Substitutions in a nanobody against Arabidopsis CPL3

The target was RNA polymerase II C-terminal domain phosphatase-like 3 (CPL3) from Arabidopsis thaliana, possibly just one domain of it. The site was a patch of helices, short strands and loops with both hydrophobic and charged side chains.

Target sequence: FASQKLSLVLDIDHTLLNSAKFNEVESRHEEILRKKEEQDREKPYRHLFRFLHMGMWTKLRPGIWNFLEKASKLYELHLYTMGNKLYATEMAKLLDPKGVLFNGRVISKGDDGDPLDGDERVPKSKDLEGVMGMESSVVIIDDSVRVWPQHKMNLIAVERYLYFPCSRRQFGLLGPSLLEL

Starting nanobody (VHH): EVQLVESGGGLVQPGGSLTLSCAASGFTFSDYWLAWYRQAPGKKRELVAGIYSGGSTVYMDSVKGRFTISRDNAKNSVYLQMNSLRAEDTAVYYCARVESPYGEGFTDYWGQGTLVTVSS

Computed backbone of the complex, before any changes:
């Protein structure tokens, strides 16, 4: 018998990583980012990426590579984002370059909604409907509690990861971002 | 006001071609990702092709090699060239703008759709 694993549902943004479009980054910060990205390329595990084809920067949360390796031994991993499918696919490839962690278990909600229904143009919450396995054996890691109205007992809420200044402003936070420290 | 207006749909025989167009207005077109989606009767809407702000493209597997998405930032337009059409390509096709691809982001504006029917 293969060992039975619990399911681990991982949010992407502000949980595992932080992304910013090029036009959301000020010129002074872009200079800093380019230098950091060059230095990061020399490390065995990269954490800072400049994606010209998508027009964005992505910074991975410290410790993510070790976390994913260990979690994959204990859990069947799922990515679950309120972002759109194009982005979710790119981030899944980034986090799983060998294709051995998620095996297509990537759920994106940002493309959902009825174009003819104004109230449902934008999805507002996550649920476990698309996650295989028993609901009682699912663990959720997410920075946002409010997007899980029905599964709070399964949720491990984590501190929001905000690397870019624009991300801090998005949440109305004062003071420097991690990039600025 | 943001507007996306699709055109170019119609009836076509299997193996035929169509070009869908989407004219955009009300926003800085070059800053956004654009996409084509389709919805067949009784089915969930699905992504067909996307084009990033940097110009790179992504396709669902079933249309790869047959469909080409492109954008003309000077004309604020995105296109879907559909070749070698099959009956299963019959759907309403929607042009879409991606407001924010990440976080609590979403595809936020949709055109009204253009019907493509592939039938003998």
């Amino acid at each position: 018998f293969a060992s039975q694993k619990l399911s681990l549902v991982l949010d992407i943004d502000h949980t595992l990583l932080n992304s910013a479009k090029f036009n959301e980054v000020e010129s002074r910060h872009e200079e800093i980012l380019r230098k950091k990205e060059e230095q990061d390329r020399e490390k065995p595990y990269r954490h800072l990426f400049r994606f010209l084809h998508m027009g964005m920067w992505t910074k991975l949360r410290p410790g993510i590579w070790n976390f994913l390796e260990k979690a994959s031994k204990l859990y069947e991993l799922h990515l679950y984002t309120m972002g759109n499918k194009l982005y979710a696919t790119e981030m899944a490839k980034l986090l799983d370059p060998k294709g051995v962690l998620f095996n297509g278990r990537v759920i994106s909600k940002g493309d959902d909604g009825d174009p003819l229904d104004g109230d449902e143009r934008v999805p507002k919450s996550k649920d476990l409907e698309g996650v295989m396995g028993m609901e009682s054996s699912v663990v959720i890691i997410d920075d946002s509690v409010r997007v899980w109205p029905q599964h709070k007992m399964n949720l491990i809420a984590v501190e929001r990861y905000l690397y870019f200044p624009c991300s801090r402003r998005q949440f109305g936070l004062l003071g420097p971002s991690l990039l600025e420290l | 006001e943001v507007q996306l207006v699709e055109s170019g749909g119609g009836l076509v025989q299997p193996g035929g071609s169509l070009t869908l167009s989407c004219a955009a207005s009300g926003f800085t077109f070059s800053d956004y990702w654009l996409a084509w989606y389709r919805q067949a009767p009784g089915k969930k809407r699905e992504l067909v092709a996307g084009i990033y702000s940097g110009g790179s493209t992504v396709y669902m597997d079933s249309v790869k090699g047959r469909f080409t998405i492109s954008r003309d930032n000077a004309k604020n337009s995105v296109y879907l060239q559909m070749n070698s059409l099959r009956a299963e390509d019959t759907a309403v096709y929607y042009c879409a703008r991606v407001e924010s691809p990440y976080g609590e982001g979403f595809t936020d504006y949709w055109g009204q759709g253009t019907l493509v029917t592939v039938s003998s």

Numbering runs sequentially along each chain, not by an antibody scheme. All structures were computed, and every effect on binding was judged from a predicted interface rather than measured. Each mutant was made from the best design so far and compared with it.

The first mutant carried G54Y in CDR2 and P101S in CDR3, and modeling suggested that it retained its affinity. The tyrosine rested against target G55, where glycine had only grazed L52 and H53, while the serine gave up proline's packing on target Y87. Gains and losses may have cancelled out, and the starting design stayed.

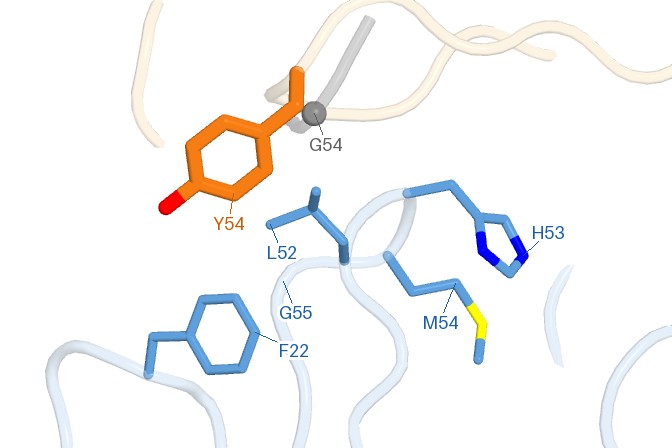
G54Y near target L52, H53, M54 and G55, with the old side chain gray, the new one orange and target residues blue. Here and below, any dashes link polar atoms that lie close in one sampled model; the text follows the consensus of the predictions, so the two can differ.

Binding with D31E, in CDR1, was predicted to hold. Both acids hydrogen-bonded to target N23, and the longer glutamate also packed against it, to no evident benefit. It was not kept.

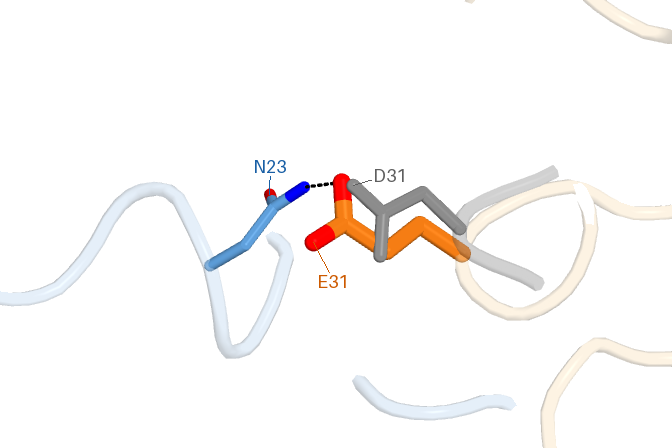
D31E beside target N23.

For Y109Q, at the end of CDR3, the computed affinity declined. The tyrosine had lain against target R121, whereas glutamine only brushed E120. Farther off, binder W33 lost its packing on target L86, and binder D31 and S53 lost hydrogen bonds. An aromatic ring suits an arginine neighbor, but the cost may have come from this wider loosening. The substitution was dropped.

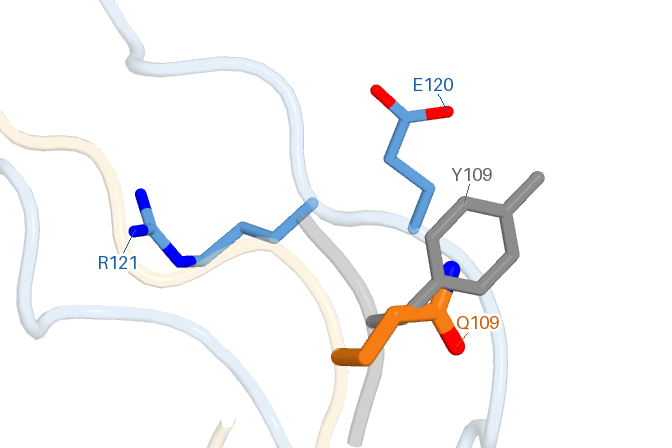
Y109Q with target E120 and R121.

Modeling suggested that, upon S56N/P101S/F106Y, the binder kept about the same affinity. In CDR2, N56 packed on target H53 as serine had, and in CDR3 the ring at 106 moved from target V122 to M82. S101 again let go of target Y87, and binder Y52 traded its hydrogen bond to target E90 for one to the L86 backbone. The starting design remained the best so far.

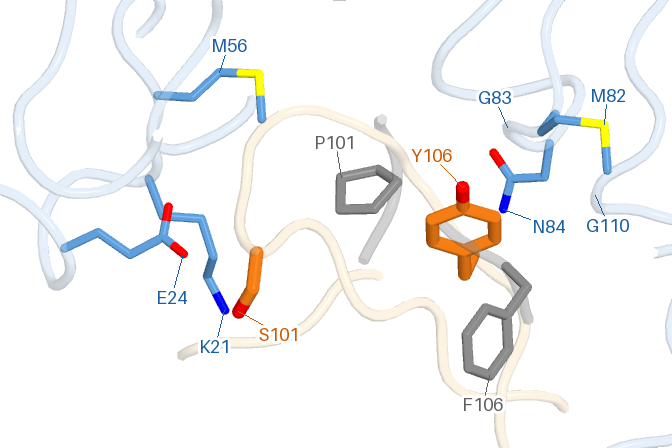
F106Y and P101S with target K21, E24, M82, G83 and N84.

With S56D/P101S/F106Y, predicted binding improved, making this the best design so far. D56 packed on target H53, Y106 stayed on target V122, and S101 made only glancing contact. Binder Y52 now hydrogen-bonded to both E90 and the L86 backbone of the target, and binder S100 reached target M56.

Only aspartate in place of asparagine at 56 separated this mutant from the previous one, so it made the difference in this background. A carboxylate may suit the neighboring histidine, although no salt bridge appeared.

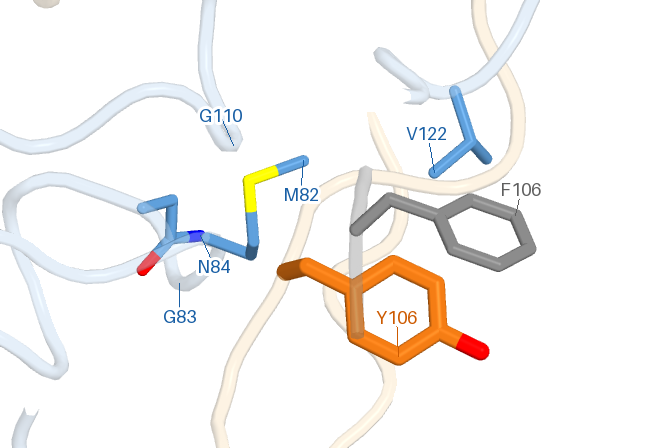
F106Y among target M82, G83, N84, G110 and V122.

For the D56S/V58Y/Y106F mutant, the modeled affinity held steady. In CDR2, Y58 extended valine's contact with target L86 to T89, and S56 still met target H53. F106 packed on target M82, G83 and V122. Against these gains, binder E104 came near the like-charged target D11, and binder S100 left target M56. Nothing was carried forward.

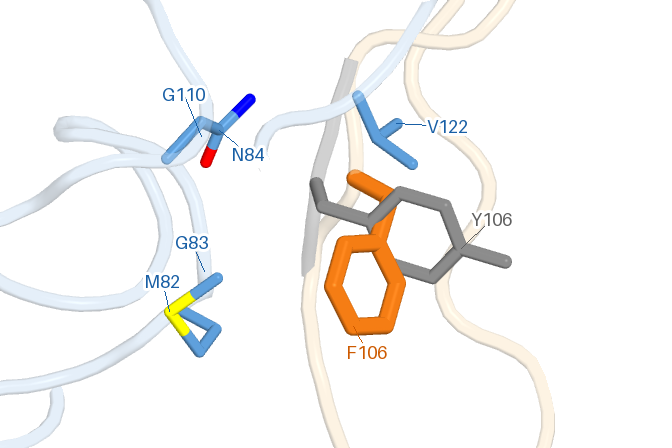
Y106F among target M82, G83, N84, G110 and V122.

Upon G54N/G103V/Y109S, modeling suggested that the binder retained its affinity. In CDR3, V103 replaced a backbone hydrogen bond to target Y87 with packing on S19, A20, K21, M56 and Y87. However, N54 exchanged its backbone bond to target H53 for packing, S109 lost target R121, and binder W33 lost its bond to target M54 and its contact with M56. The new burial perhaps just offset those losses, and the set was not kept.

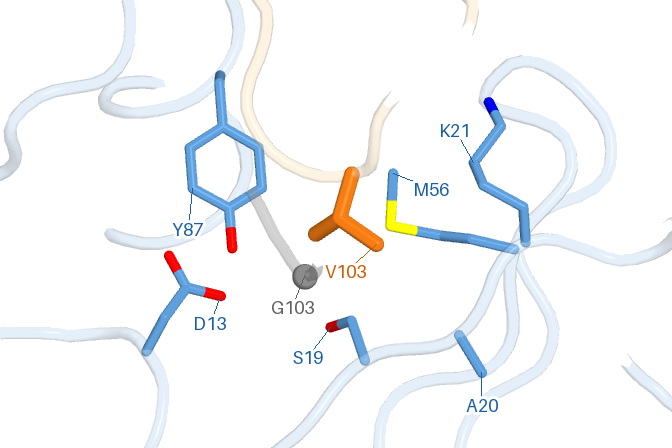
G103V with target D13, S19, A20, K21, M56 and Y87.

Binding with D56S/V58Y/Y102W was predicted to improve, and this became the best design so far. Y58 again spanned target L86 and T89, a helix surface that a broad ring can cover better than valine, and S56 stayed on target H53. In CDR3, W102 kept tyrosine's packing on target Q170 and added a backbone hydrogen bond to E24. Since D56S/V58Y had been neutral alongside Y106F, either adding W102 or keeping Y106 could have mattered.

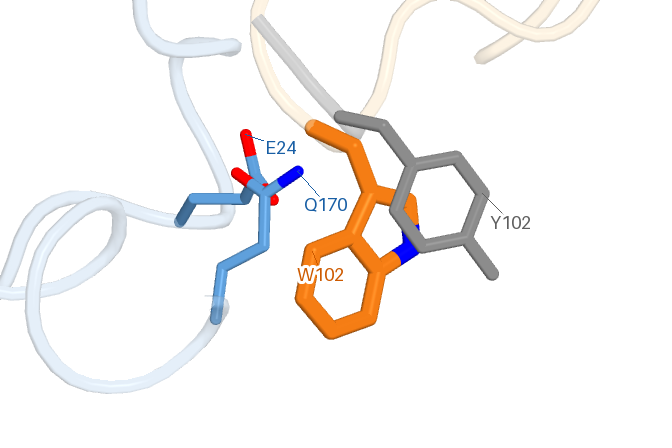
Y102W with target E24 and Q170.

For S53T/W102Y, the computed affinity was essentially unchanged. In CDR2, T53 bonded to the target M54 backbone just as serine had, and Y102 reproduced tryptophan's contacts with target E24 and Q170. This suggested that either ring served at 102, and that the preceding gain owed more to having Y58 and Y106 together. The best design so far stayed as it was.

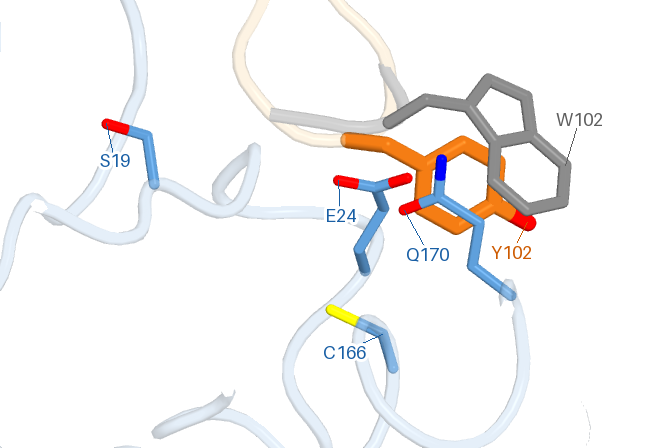
W102Y with target S19, E24, C166 and Q170.

Modeling suggested that, upon W33A/Y52H/G54Y/Y109Q, the binder lost much of its affinity. It could no longer be placed reliably on the target and was discarded. Previously, W33 in CDR1 had covered target M54, M56, L86 and Y87, and Y52 in CDR2 had covered target H53, M54, L86 and E90, with both also hydrogen-bonding. Shrinking these rings probably stripped the hydrophobic center of the interface. Still, binder G54 had bonded to target H53 and binder Y109 had packed on target R121, so no single substitution could be blamed.

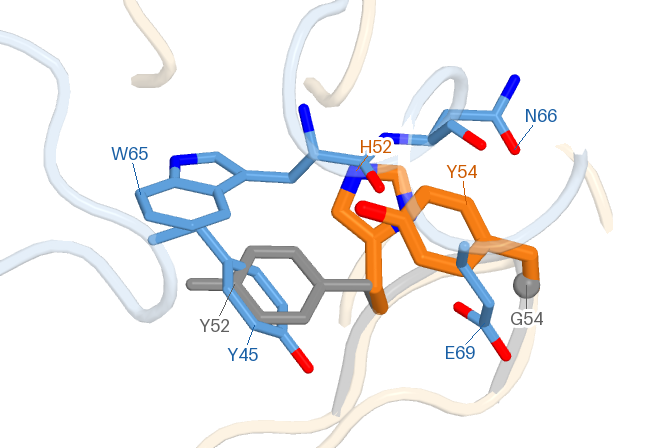
Y52H and G54Y with target Y45, W65, N66 and E69, the old binder overlaid on the new pose.

With Y52L/S53Y/Y58Q/G105T/T107F, predicted binding worsened sharply, and the mutant was set aside. L52 lost tyrosine's hydrogen bonds to target L86 and E90 and its packing on M54. In CDR3, F107 replaced threonine's bonds to target N84 and G110 with packing on N84, L86 and D111. Yet Y53 packed on target M54 and G55, Q58 bonded to target L86 and E90, and T105 added packing around target N84. The polar anchors at 52 and 107 may have been worth more than these additions, though neither was tested alone.

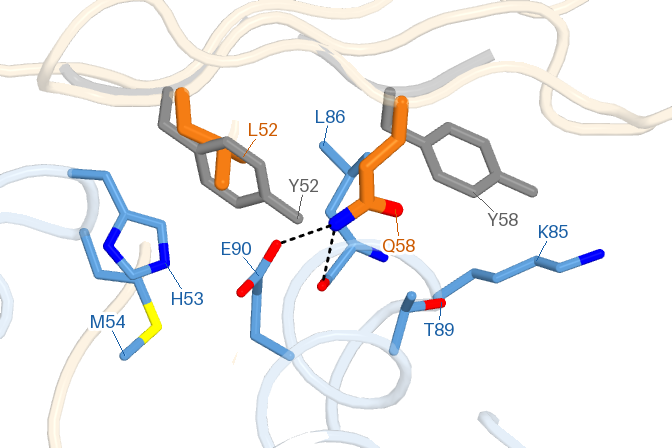
Y52L and Y58Q with target H53, M54, L86, T89 and E90.

For M60D/S100T/S101P/W102Y/Y109V, the modeled affinity improved, and all five were carried forward. T100 packed on target K21 where serine had met M56, and Y102 reached target C166 as well as Q170. Binder E104 gained packing on target D13 and G83, and binder Y106 on target M82. Framework D60 and the restored P101 hardly touched the target. A better-seated CDR3 is a plausible explanation, but the credit cannot be divided. V109 made no lasting contact, so packing on target R121 was dispensable here.

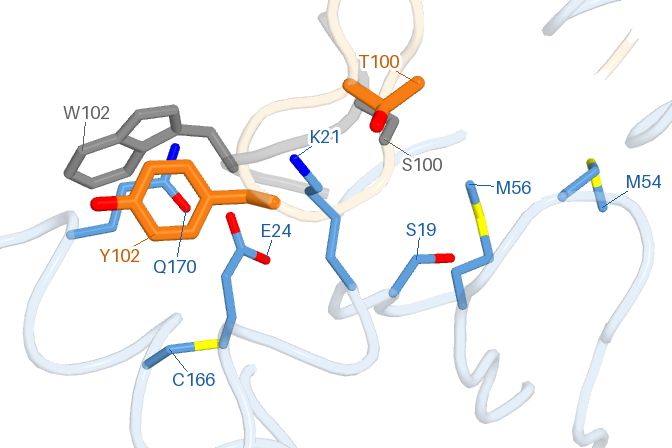
W102Y and S100T with target K21, E24, M56, C166 and Q170.

Modeling suggested that G103E cost the binder a great deal of affinity. Glycine had sat lightly against target S19, A20, K21, E24, M56 and Y87. Glutamate ended up near target D143 in a shifted pose, with binder T100 losing target K21 and binder Y102 losing its bond to target E24 and its packing on C166. Valine had been tolerated here among other substitutions, so glutamate's charge or length was the likelier problem than simply having a side chain. Glycine stayed.

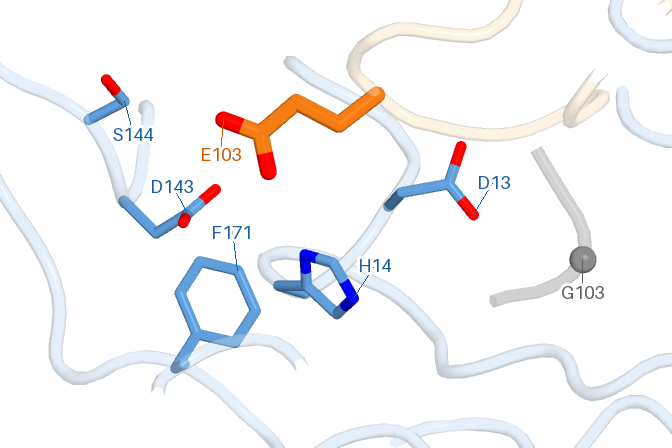
G103E with target D13, H14, D143, S144 and F171, the old binder overlaid on the new pose.

Binding with W33M/T100W was predicted to be far worse, and the pair was rejected. No dependable bound structure emerged, leaving no new contacts to interpret. Methionine lacks the flat ring that had covered target M54, M56, L86 and Y87, as well as tryptophan's side-chain hydrogen-bond donor. Tryptophan at 100 may also have been too bulky for threonine's place beside target K21.

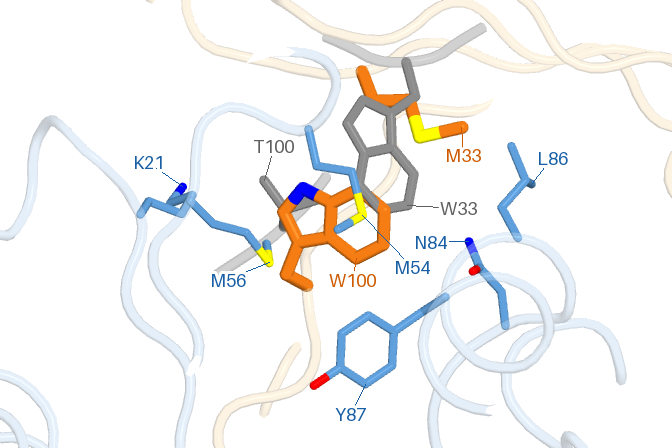
T100W and W33M with target K21, M54, M56, N84, L86 and Y87.

The best design overall came from the M60D/S100T/S101P/W102Y/Y109V step. After reversions, it differed from the start by V58Y/M60D/S100T/F106Y/Y109V, and it was predicted to bind far better, with a confidently modeled interface.

Final sequence: EVQLVESGGGLVQPGGSLTLSCAASGFTFSDYWLAWYRQAPGKKRELVAGIYSGGSTYYDDSVKGRFTISRDNAKNSVYLQMNSLRAEDTAVYYCARVETPYGEGYTDVWGQGTLVTVSS

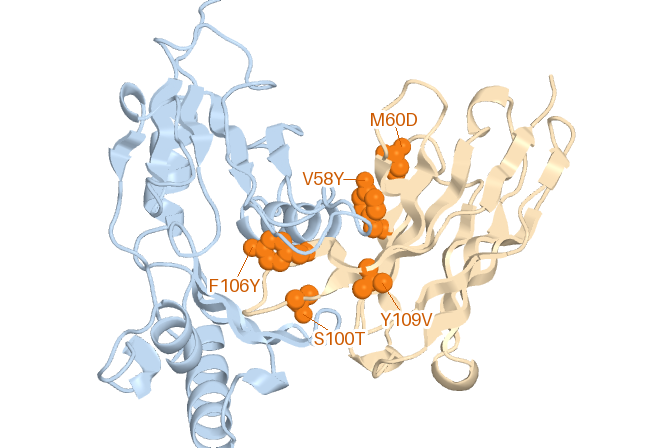
The final complex, with the target pale blue, the binder pale orange and side chains that differ from the start as orange spheres.

For this target, the predictions favor large aromatics over the patch formed by its M54, M56, L86 and Y87. On the binder, that means tryptophan at 33 and tyrosine at 52, which both pack and hydrogen-bond, with tyrosine at 58 extending the cover to target T89. In CDR3 they favor a small residue at 100, an aromatic at 102 against target Q170, glycine or perhaps valine at 103, tyrosine at 106 near target M82, and threonine at 107 bonding to target N84 and G110. Framework Y37, R45, L47 and W110 also contacted the target but were never varied.

Binder positions 31, 56 and 101 accepted alternatives, while the effect of replacing Y109 depended on the substitution or its context. The predictions argue most directly against glutamate at 103 and, from combined substitutions only, against shrinking 33 or 52 or placing bulky rings at 100 or 107.